# Mutating a nanobody against a YokE-like PH domain-containing protein

The target is a YokE-like PH domain-containing protein from Kutzneria.

Target sequence: MADTLAVPVELSALLGADERVHAVIAGAGQPVLLVTDFRILSSDTQIPLSEVVSVATSGNSLSGGSLSIRSEDGELRITGVPFDQAQRFAAAVRGGLARVQAAVWMPTQRGPVSNP

Starting nanobody, numbered sequentially along the chain: QVQLVESGGGLVQAGGSLTLSCVASGRTSSIFAMGWFRQAPGKEREFVAAISVYGGSTNYADSVKGRFTISRDDAKNTVYLQMNSLKPEETAVYYCAAFRKPRPFLGEEYVDYWGQGTQVTVSS

Predicted complex (target, then binder):
Amino acid sequence: MADTLAVPVELSALLGADERVHAVIAGAGQPVLLVTDFRILSSDTQIPLSEVVSVATSGNSLSGGSLSIRSEDGELRITGVPFDQAQRFAAAVRGGLARVQAAVWMPTQRGPVSNP
Amino acid sequence: QVQLVESGGGLVQAGGSLTLSCVASGRTSSIFAMGWFRQAPGKEREFVAAISVYGGSTNYADSVKGRFTISRDDAKNTVYLQMNSLKPEETAVYYCAAFRKPRPFLGEEYVDYWGQGTQVTVSS
Repeated sequence: MADTLAVPVELSALLGADERVHAVIAGAGQPVLLVTDFRILSSDTQIPLSEVVSVATSGNSLSGGSLSIRSEDGELRITGVPFDQAQRFAAAVRGGLARVQAAVWMPTQRGPVSNP
Repeated sequence: QVQLVESGGGLVQAGGSLTLSCVASGRTSSIFAMGWFRQAPGKEREFVAAISVYGGSTNYADSVKGRFTISRDDAKNTVYLQMNSLKPEETAVYYCAAFRKPRPFLGEEYVDYWGQGTQVTVSS
């Protein structure tokens, strides 16, 4: 398997119309994670970027890597992934934190509004 | 901590209309979806409608489709339930609910925060 970065259909269905995905990561037997414009999302978990406290990677190119995301509600971990994938996902999360921090100087953010 | 406060309940005649409101406050960024459940006297609490925060996807119980409309004002963290063509059997306490996580089903066991409820009474 050369690449596991495709967004599963069930996760793409949860995205807002204007919500872009910046990175995808999946460990064997673990939920797929997305980082988007607003949040880290999986099939059973959502962490708004505004609530992320820290993101860390560990490991190396030989033994593989892990990723830890700490938020106000606890820690989300992915293990057993290629180290470069953990690093790229972490960079995408950090880029998202930077974008959310810059938006603090602007009017209140909004999600889409819909009518049935 | 999220607090949910409902308003808009009251007495209405059968065939009439009513709009419920629910304002969320506190850690509202953690909310994935908001919605409504109801509990008629002597019955179990049942799902009515929900709307997701990030895309506005809606879900309705079959019994209310076409008559009830859920909507959201994201600037105010407020969800509305427009109830039209009300029937006497829809007399119940209506509860605002918030979900923190995506779920395949919108059952009450997955609700993370509840409002205190607002009474809707539909008279014949």

All structures and binding effects described here are predictions, and none has been measured.

1. The P102R mutant, altered in the binder's CDR3 loop, is compared with the starting design, and its predicted binding is far worse. The original proline rests against target L14, S43, D44 and T45, whereas the mutant has no reliable placement on the target. A long, charged side chain may be a poor substitute for a compact ring that also stiffens the loop. P102 stays.

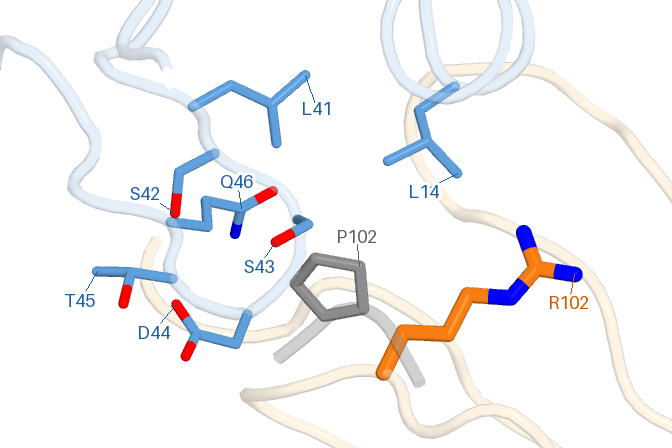
P102R overlaid on the earlier pose, with the old side chain gray, the new one orange and target residues, including L14 and S43 to T45, blue. In every panel, a dashed line is a polar contact in that particular model; the discussion ignores those that don't recur across predictions.

2. In this model, P102I appears to leave the binder much worse at binding the target. Isoleucine could in principle take over the proline's hydrophobic contact with target L14, yet no convincing complex forms. Charge alone therefore seems not to be the problem, and proline's shape or backbone constraint may be what counts.

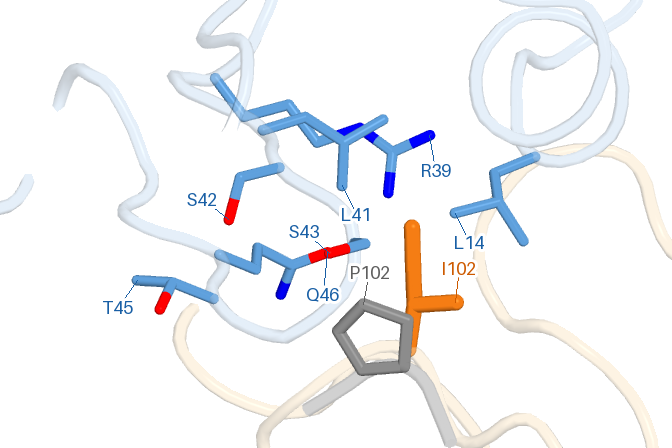
P102I overlaid on the earlier pose, near target L14, L41, S43 and T45.

3. Together, G55S in CDR2 and G107R in CDR3 are predicted to help binding. Binder G55 only grazes target G16, while the new serine lies against target L14, as binder F32 now does too. Position 107 makes no lasting contact in either form. Better packing around L14 may explain the gain, but neither mutation can be credited separately. Both are carried forward.

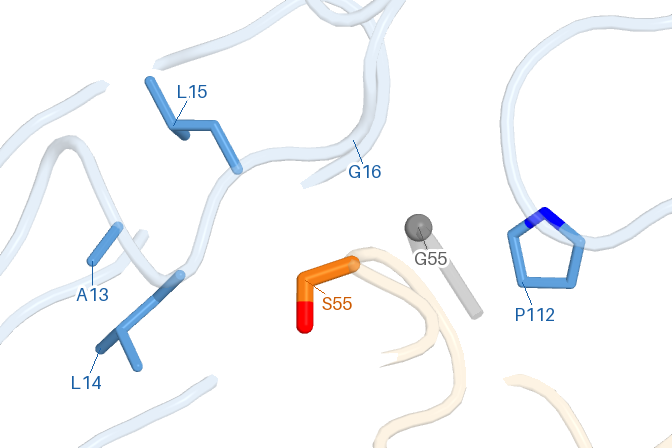
G55S beside target A13, L14, L15 and G16.

4. The model suggests that Y54A with P102E leaves affinity far lower than in the best design so far. The mutant cannot be placed with confidence. It gives up both the tyrosine ring that meets target F38 and R39 and the proline that has already proved sensitive, so either loss could be responsible.

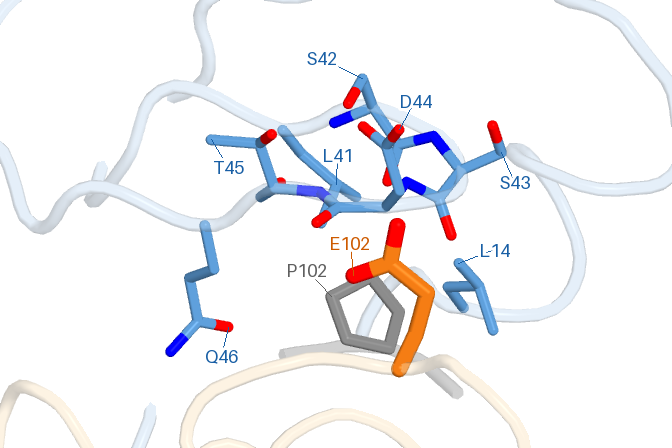
P102E superimposed on the earlier pose, with target L14 and L41 to Q46.

5. The R100V mutant is set against the best design so far, and its binding is computed to be far weaker. R100, in the binder's CDR3, forms a salt bridge with target D73. Valine has neither the charge nor the reach for this pairing, which probably explains why no dependable binding mode emerges.

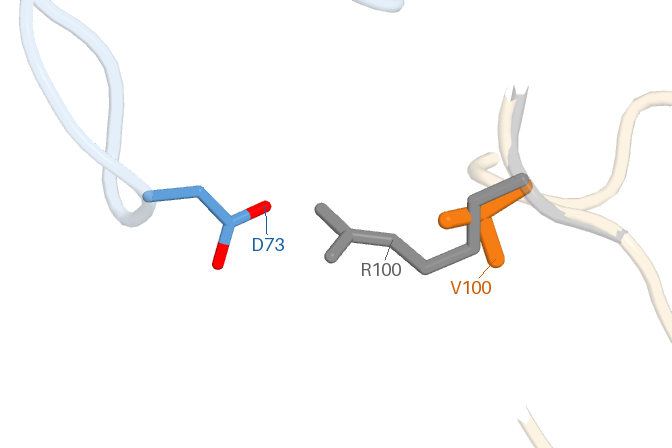
R100V superimposed on the earlier pose, opposite target D73.

6. As modelled, Y54F makes the nanobody a much poorer binder. Phenylalanine keeps the ring that sits against target F38 and R39, but the complex becomes uncertain all the same. This points to a role for the tyrosine hydroxyl, although the packing contacts do not reveal what that role is.

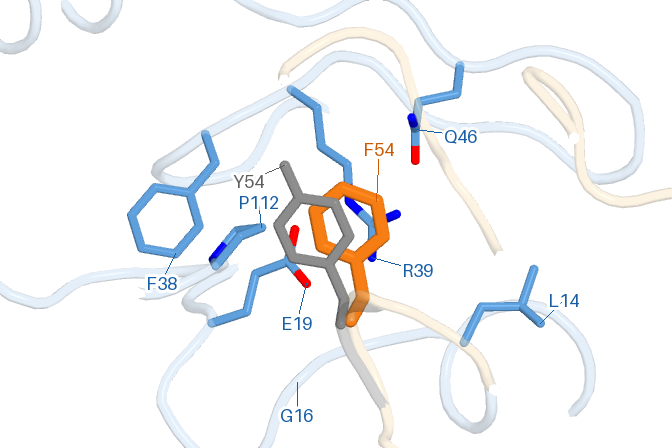
Y54F laid over the earlier pose, near target E19, F38 and R39.

7. The S55D mutation is expected to hurt binding severely. The binder's serine nestles against target L14, and with aspartate there is no well-defined complex. A carboxylate is costly to strip of water beside a leucine, so the charge may be to blame. S55 is kept.

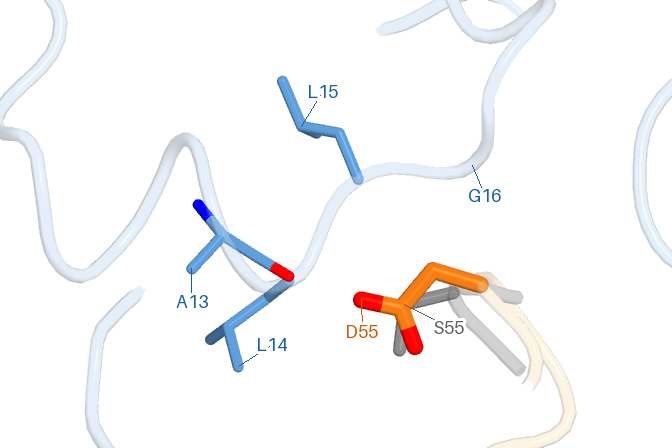
S55D laid over the earlier pose, beside target A13 to G16.

8. The calculation suggests that Y54R leaves affinity much lower than before. The aromatic ring that lies on target F38 and R39 is gone, and the binder finds no clear orientation. Repulsion from R39 could contribute, but neutral phenylalanine also fails, so a need for tyrosine itself is the simpler inference.

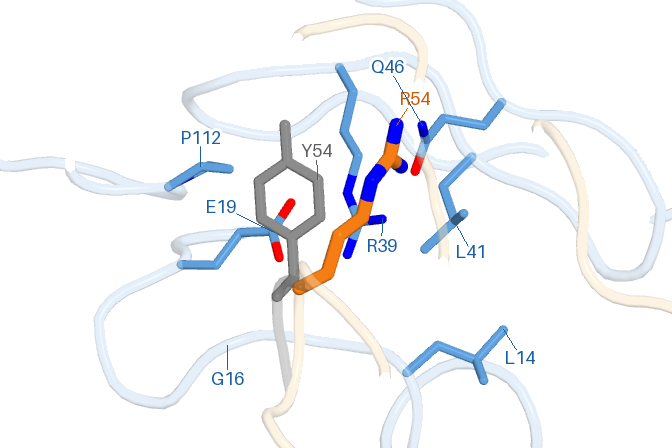
Y54R overlaid on the earlier pose, near target E19, R39 and L41.

9. Compared with the best design so far, the R100T mutant is predicted to bind far worse. Threonine can form hydrogen bonds, but it cannot replace the salt bridge to target D73, and the docking is again unreliable. Valine and threonine are both short and neutral, which suggests that length, positive charge or both are needed.

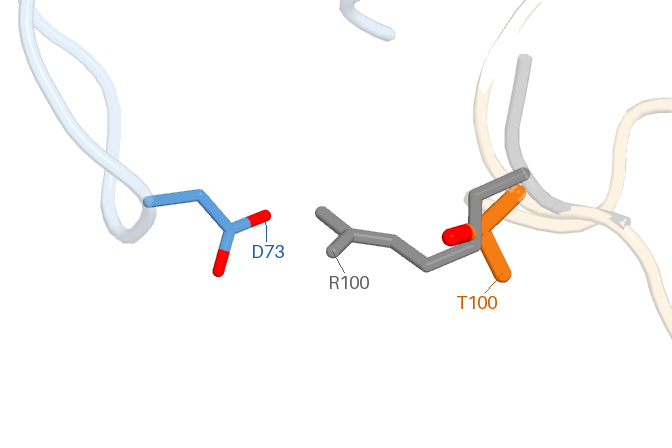
R100T overlaid on the earlier pose, opposite target D73.

10. In this model, F105E in CDR3 appears to leave the binder better at binding the target. Neither phenylalanine nor glutamate touches the target consistently, and binder P102 loses its contact with target D44, so the contacts do not explain the improvement. F105E joins G55S and G107R in the best design so far.

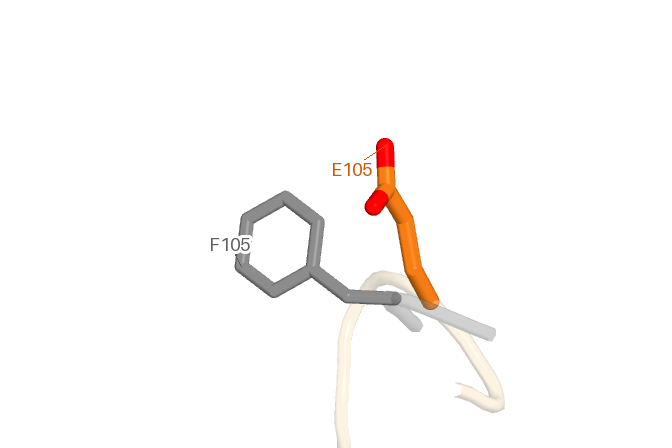
F105E, with no target residue close enough to be drawn.

11. Combining S55V with P102D hurts predicted binding badly. Beforehand, both binder positions touch target L14, and the proline also meets target S43. Afterwards, no trustworthy arrangement is found. Losing the proline could be enough, so this mutant says little about valine at position 55.

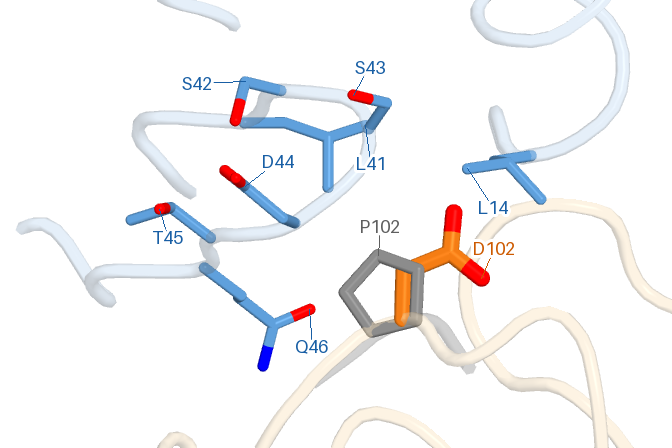
P102D superimposed on the earlier pose, with target L14 and L41 to Q46.

12. The model suggests that R27L with S30R, both in CDR1, leaves affinity lower than before. Binder R27 forms salt bridges with target E51 and E72, while leucine holds no stable contact. The new R30 keeps the backbone hydrogen bond to target Q46 and adds packing and a salt bridge with E51. Moving the positive charge apparently fails to make up for what R27 supplies, and the pair is dropped.

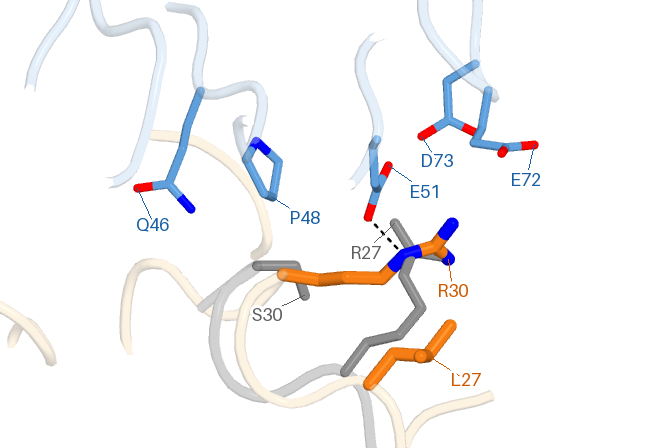
S30R and R27L with target Q46, P48, E51, E72 and D73.

13. The double mutant R27I and R100G is weighed against the best design so far, and its modelled binding is far worse. It removes the salt bridges from binder R27 to target E51 and E72 and from binder R100 to target D73, leaving no credible complex. The acidic patch probably needs these positive partners, although replacing R100 is already very damaging in single mutants.

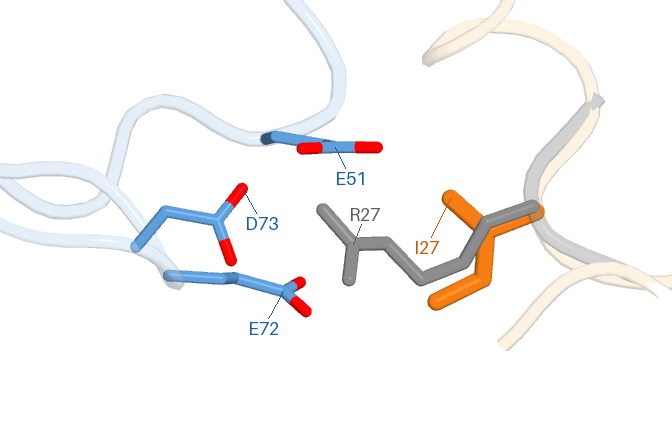
R27I laid over the earlier pose, facing target E51, E72 and D73.

14. As modelled, F32L with Y54G leaves the binder much less able to bind. Binder F32 normally leans on target L14 and Q46, and binder Y54 on target F38 and R39. Without the two rings, the binder's position is uncertain. Since even phenylalanine cannot replace Y54, the effect of F32L remains unknown.

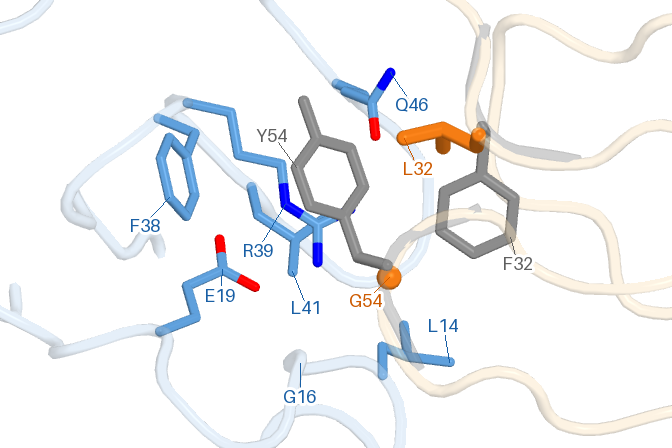
Y54G and F32L laid over the earlier pose, near target L14, F38, R39 and Q46.

15. The F99N mutation in CDR3 is predicted to help binding. Neither residue makes a persistent target contact, but contacts elsewhere change. Binder P102 gains packing against target L41 and D44, and binder R103 gains a hydrogen bond to the backbone of target S43, while binder S55 and P102 both let go of target L14. The benefit may be indirect, with asparagine letting the loop settle differently. F99N is carried forward.

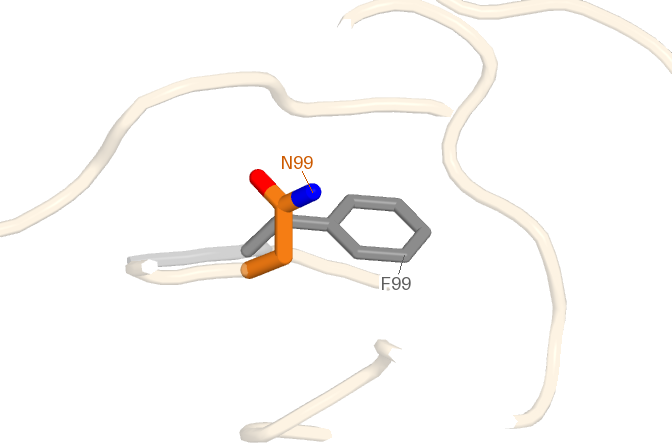
F99N, with no target residue near enough to be shown.

16. The calculation suggests that F32I with R100N leaves affinity far below that of the best design so far. The mutant lacks the ring that meets target L14 and Q46 and the charge that pairs with target D73, and it cannot be docked convincingly. This agrees with the other R100 replacements, though the share due to F32I cannot be separated.

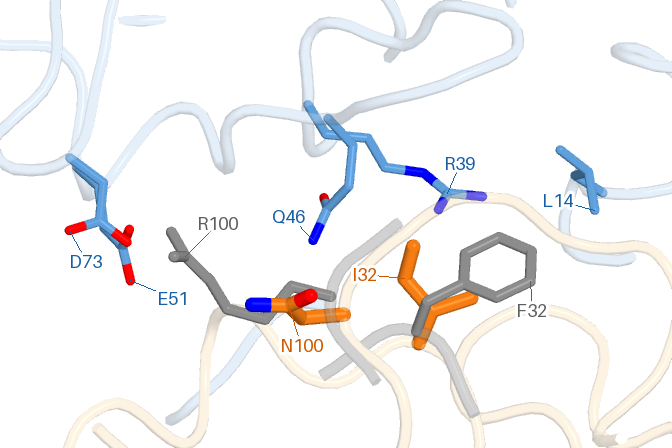
F32I and R100N with target L14, Q46, E51 and D73.

17. P102R, now made in a binder carrying G55S, F99N, F105E and G107R, is compared with the best design so far, and its predicted binding is far worse. The proline here fits against target L41, D44 and T45, and arginine again yields no reliable complex. The preference for proline seems to survive the change in its surroundings.

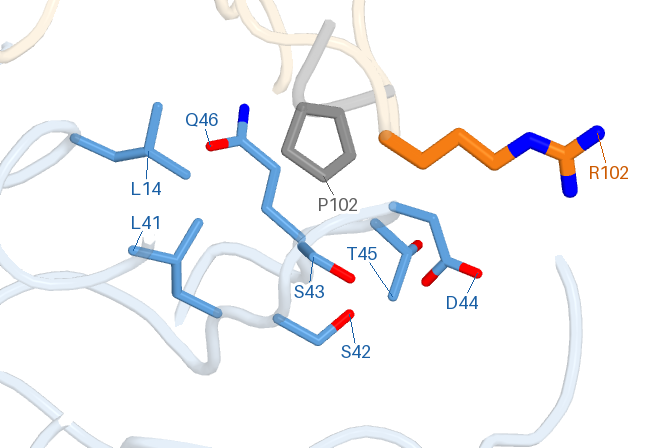
P102R beside target L14 and L41 to Q46.

18. In this model, R27L with S30T appears to leave the binder far worse at binding. Salt bridges from binder R27 to target E51, E72 and D73 give way to a glancing leucine contact with E51. Binder T30 keeps the backbone hydrogen bond to target Q46 and touches E51. The binder also shifts, with S55 regaining target L14 and P102 losing target L41. Unlike S30R, S30T restores no charge, which may explain the larger loss, although the two mutants have different parents.

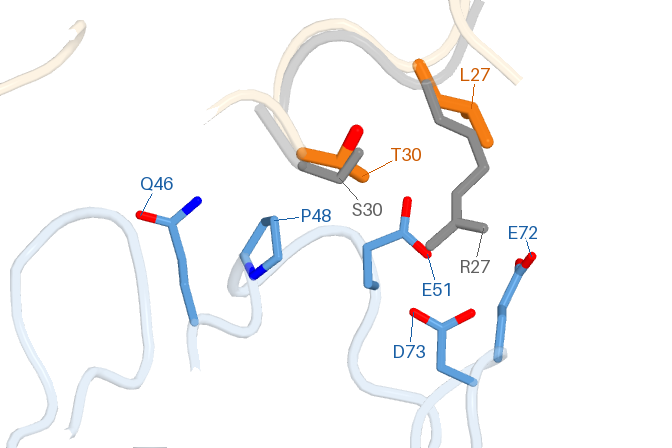
S30T and R27L with target Q46, P48, E51, E72 and D73.

The best design overall is mutant 15, which carries G55S, F99N, F105E and G107R. It is predicted to bind far better than the starting nanobody, and its interface is modelled with confidence.

Final sequence: QVQLVESGGGLVQAGGSLTLSCVASGRTSSIFAMGWFRQAPGKEREFVAAISVYSGSTNYADSVKGRFTISRDDAKNTVYLQMNSLKPEETAVYYCAANRKPRPELREEYVDYWGQGTQVTVSS

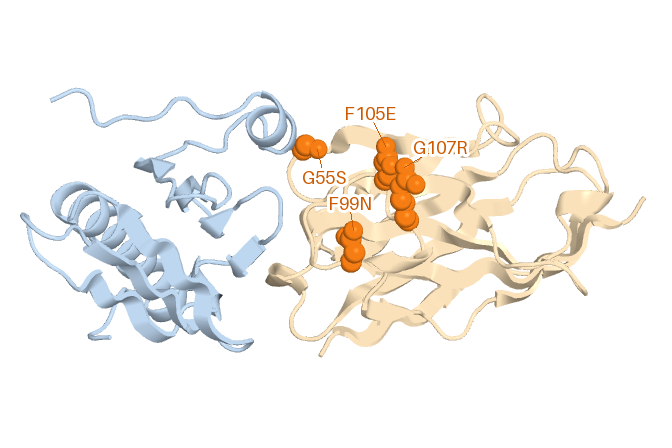
The final complex, with the target pale blue, the binder pale orange and the side chains that differ from the start shown as orange spheres.

For this target, the predictions favor long, positive side chains facing the acidic patch. Binder R27 pairs with target E51, E72 and D73, and binder R100 with D73. They also favor tyrosine at binder position 54, against target F38 and R39, and proline at 102, against target L41, D44 and T45. Single mutants support keeping Y54, R100 and P102. The case for R27, and especially for the binder's aromatic F32 on target L14 and Q46, is less direct because both are changed only in double mutants.

Smaller contacts complete the interface. Binder S29 meets target P48 and S50, the backbone of binder S30 bonds to target Q46, binder R103 bonds to the backbone of target S43, and binder P104 rests on target L14.

The predictions disfavor neutral replacements for R27 or R100, aspartate at binder position 55, and every tested substitute for Y54 or P102. They favor leaving that core intact and tuning the binder positions around it, with serine at 55 together with arginine at 107, and with asparagine at 99 and glutamate at 105 replacing phenylalanines that make no lasting contact with the target.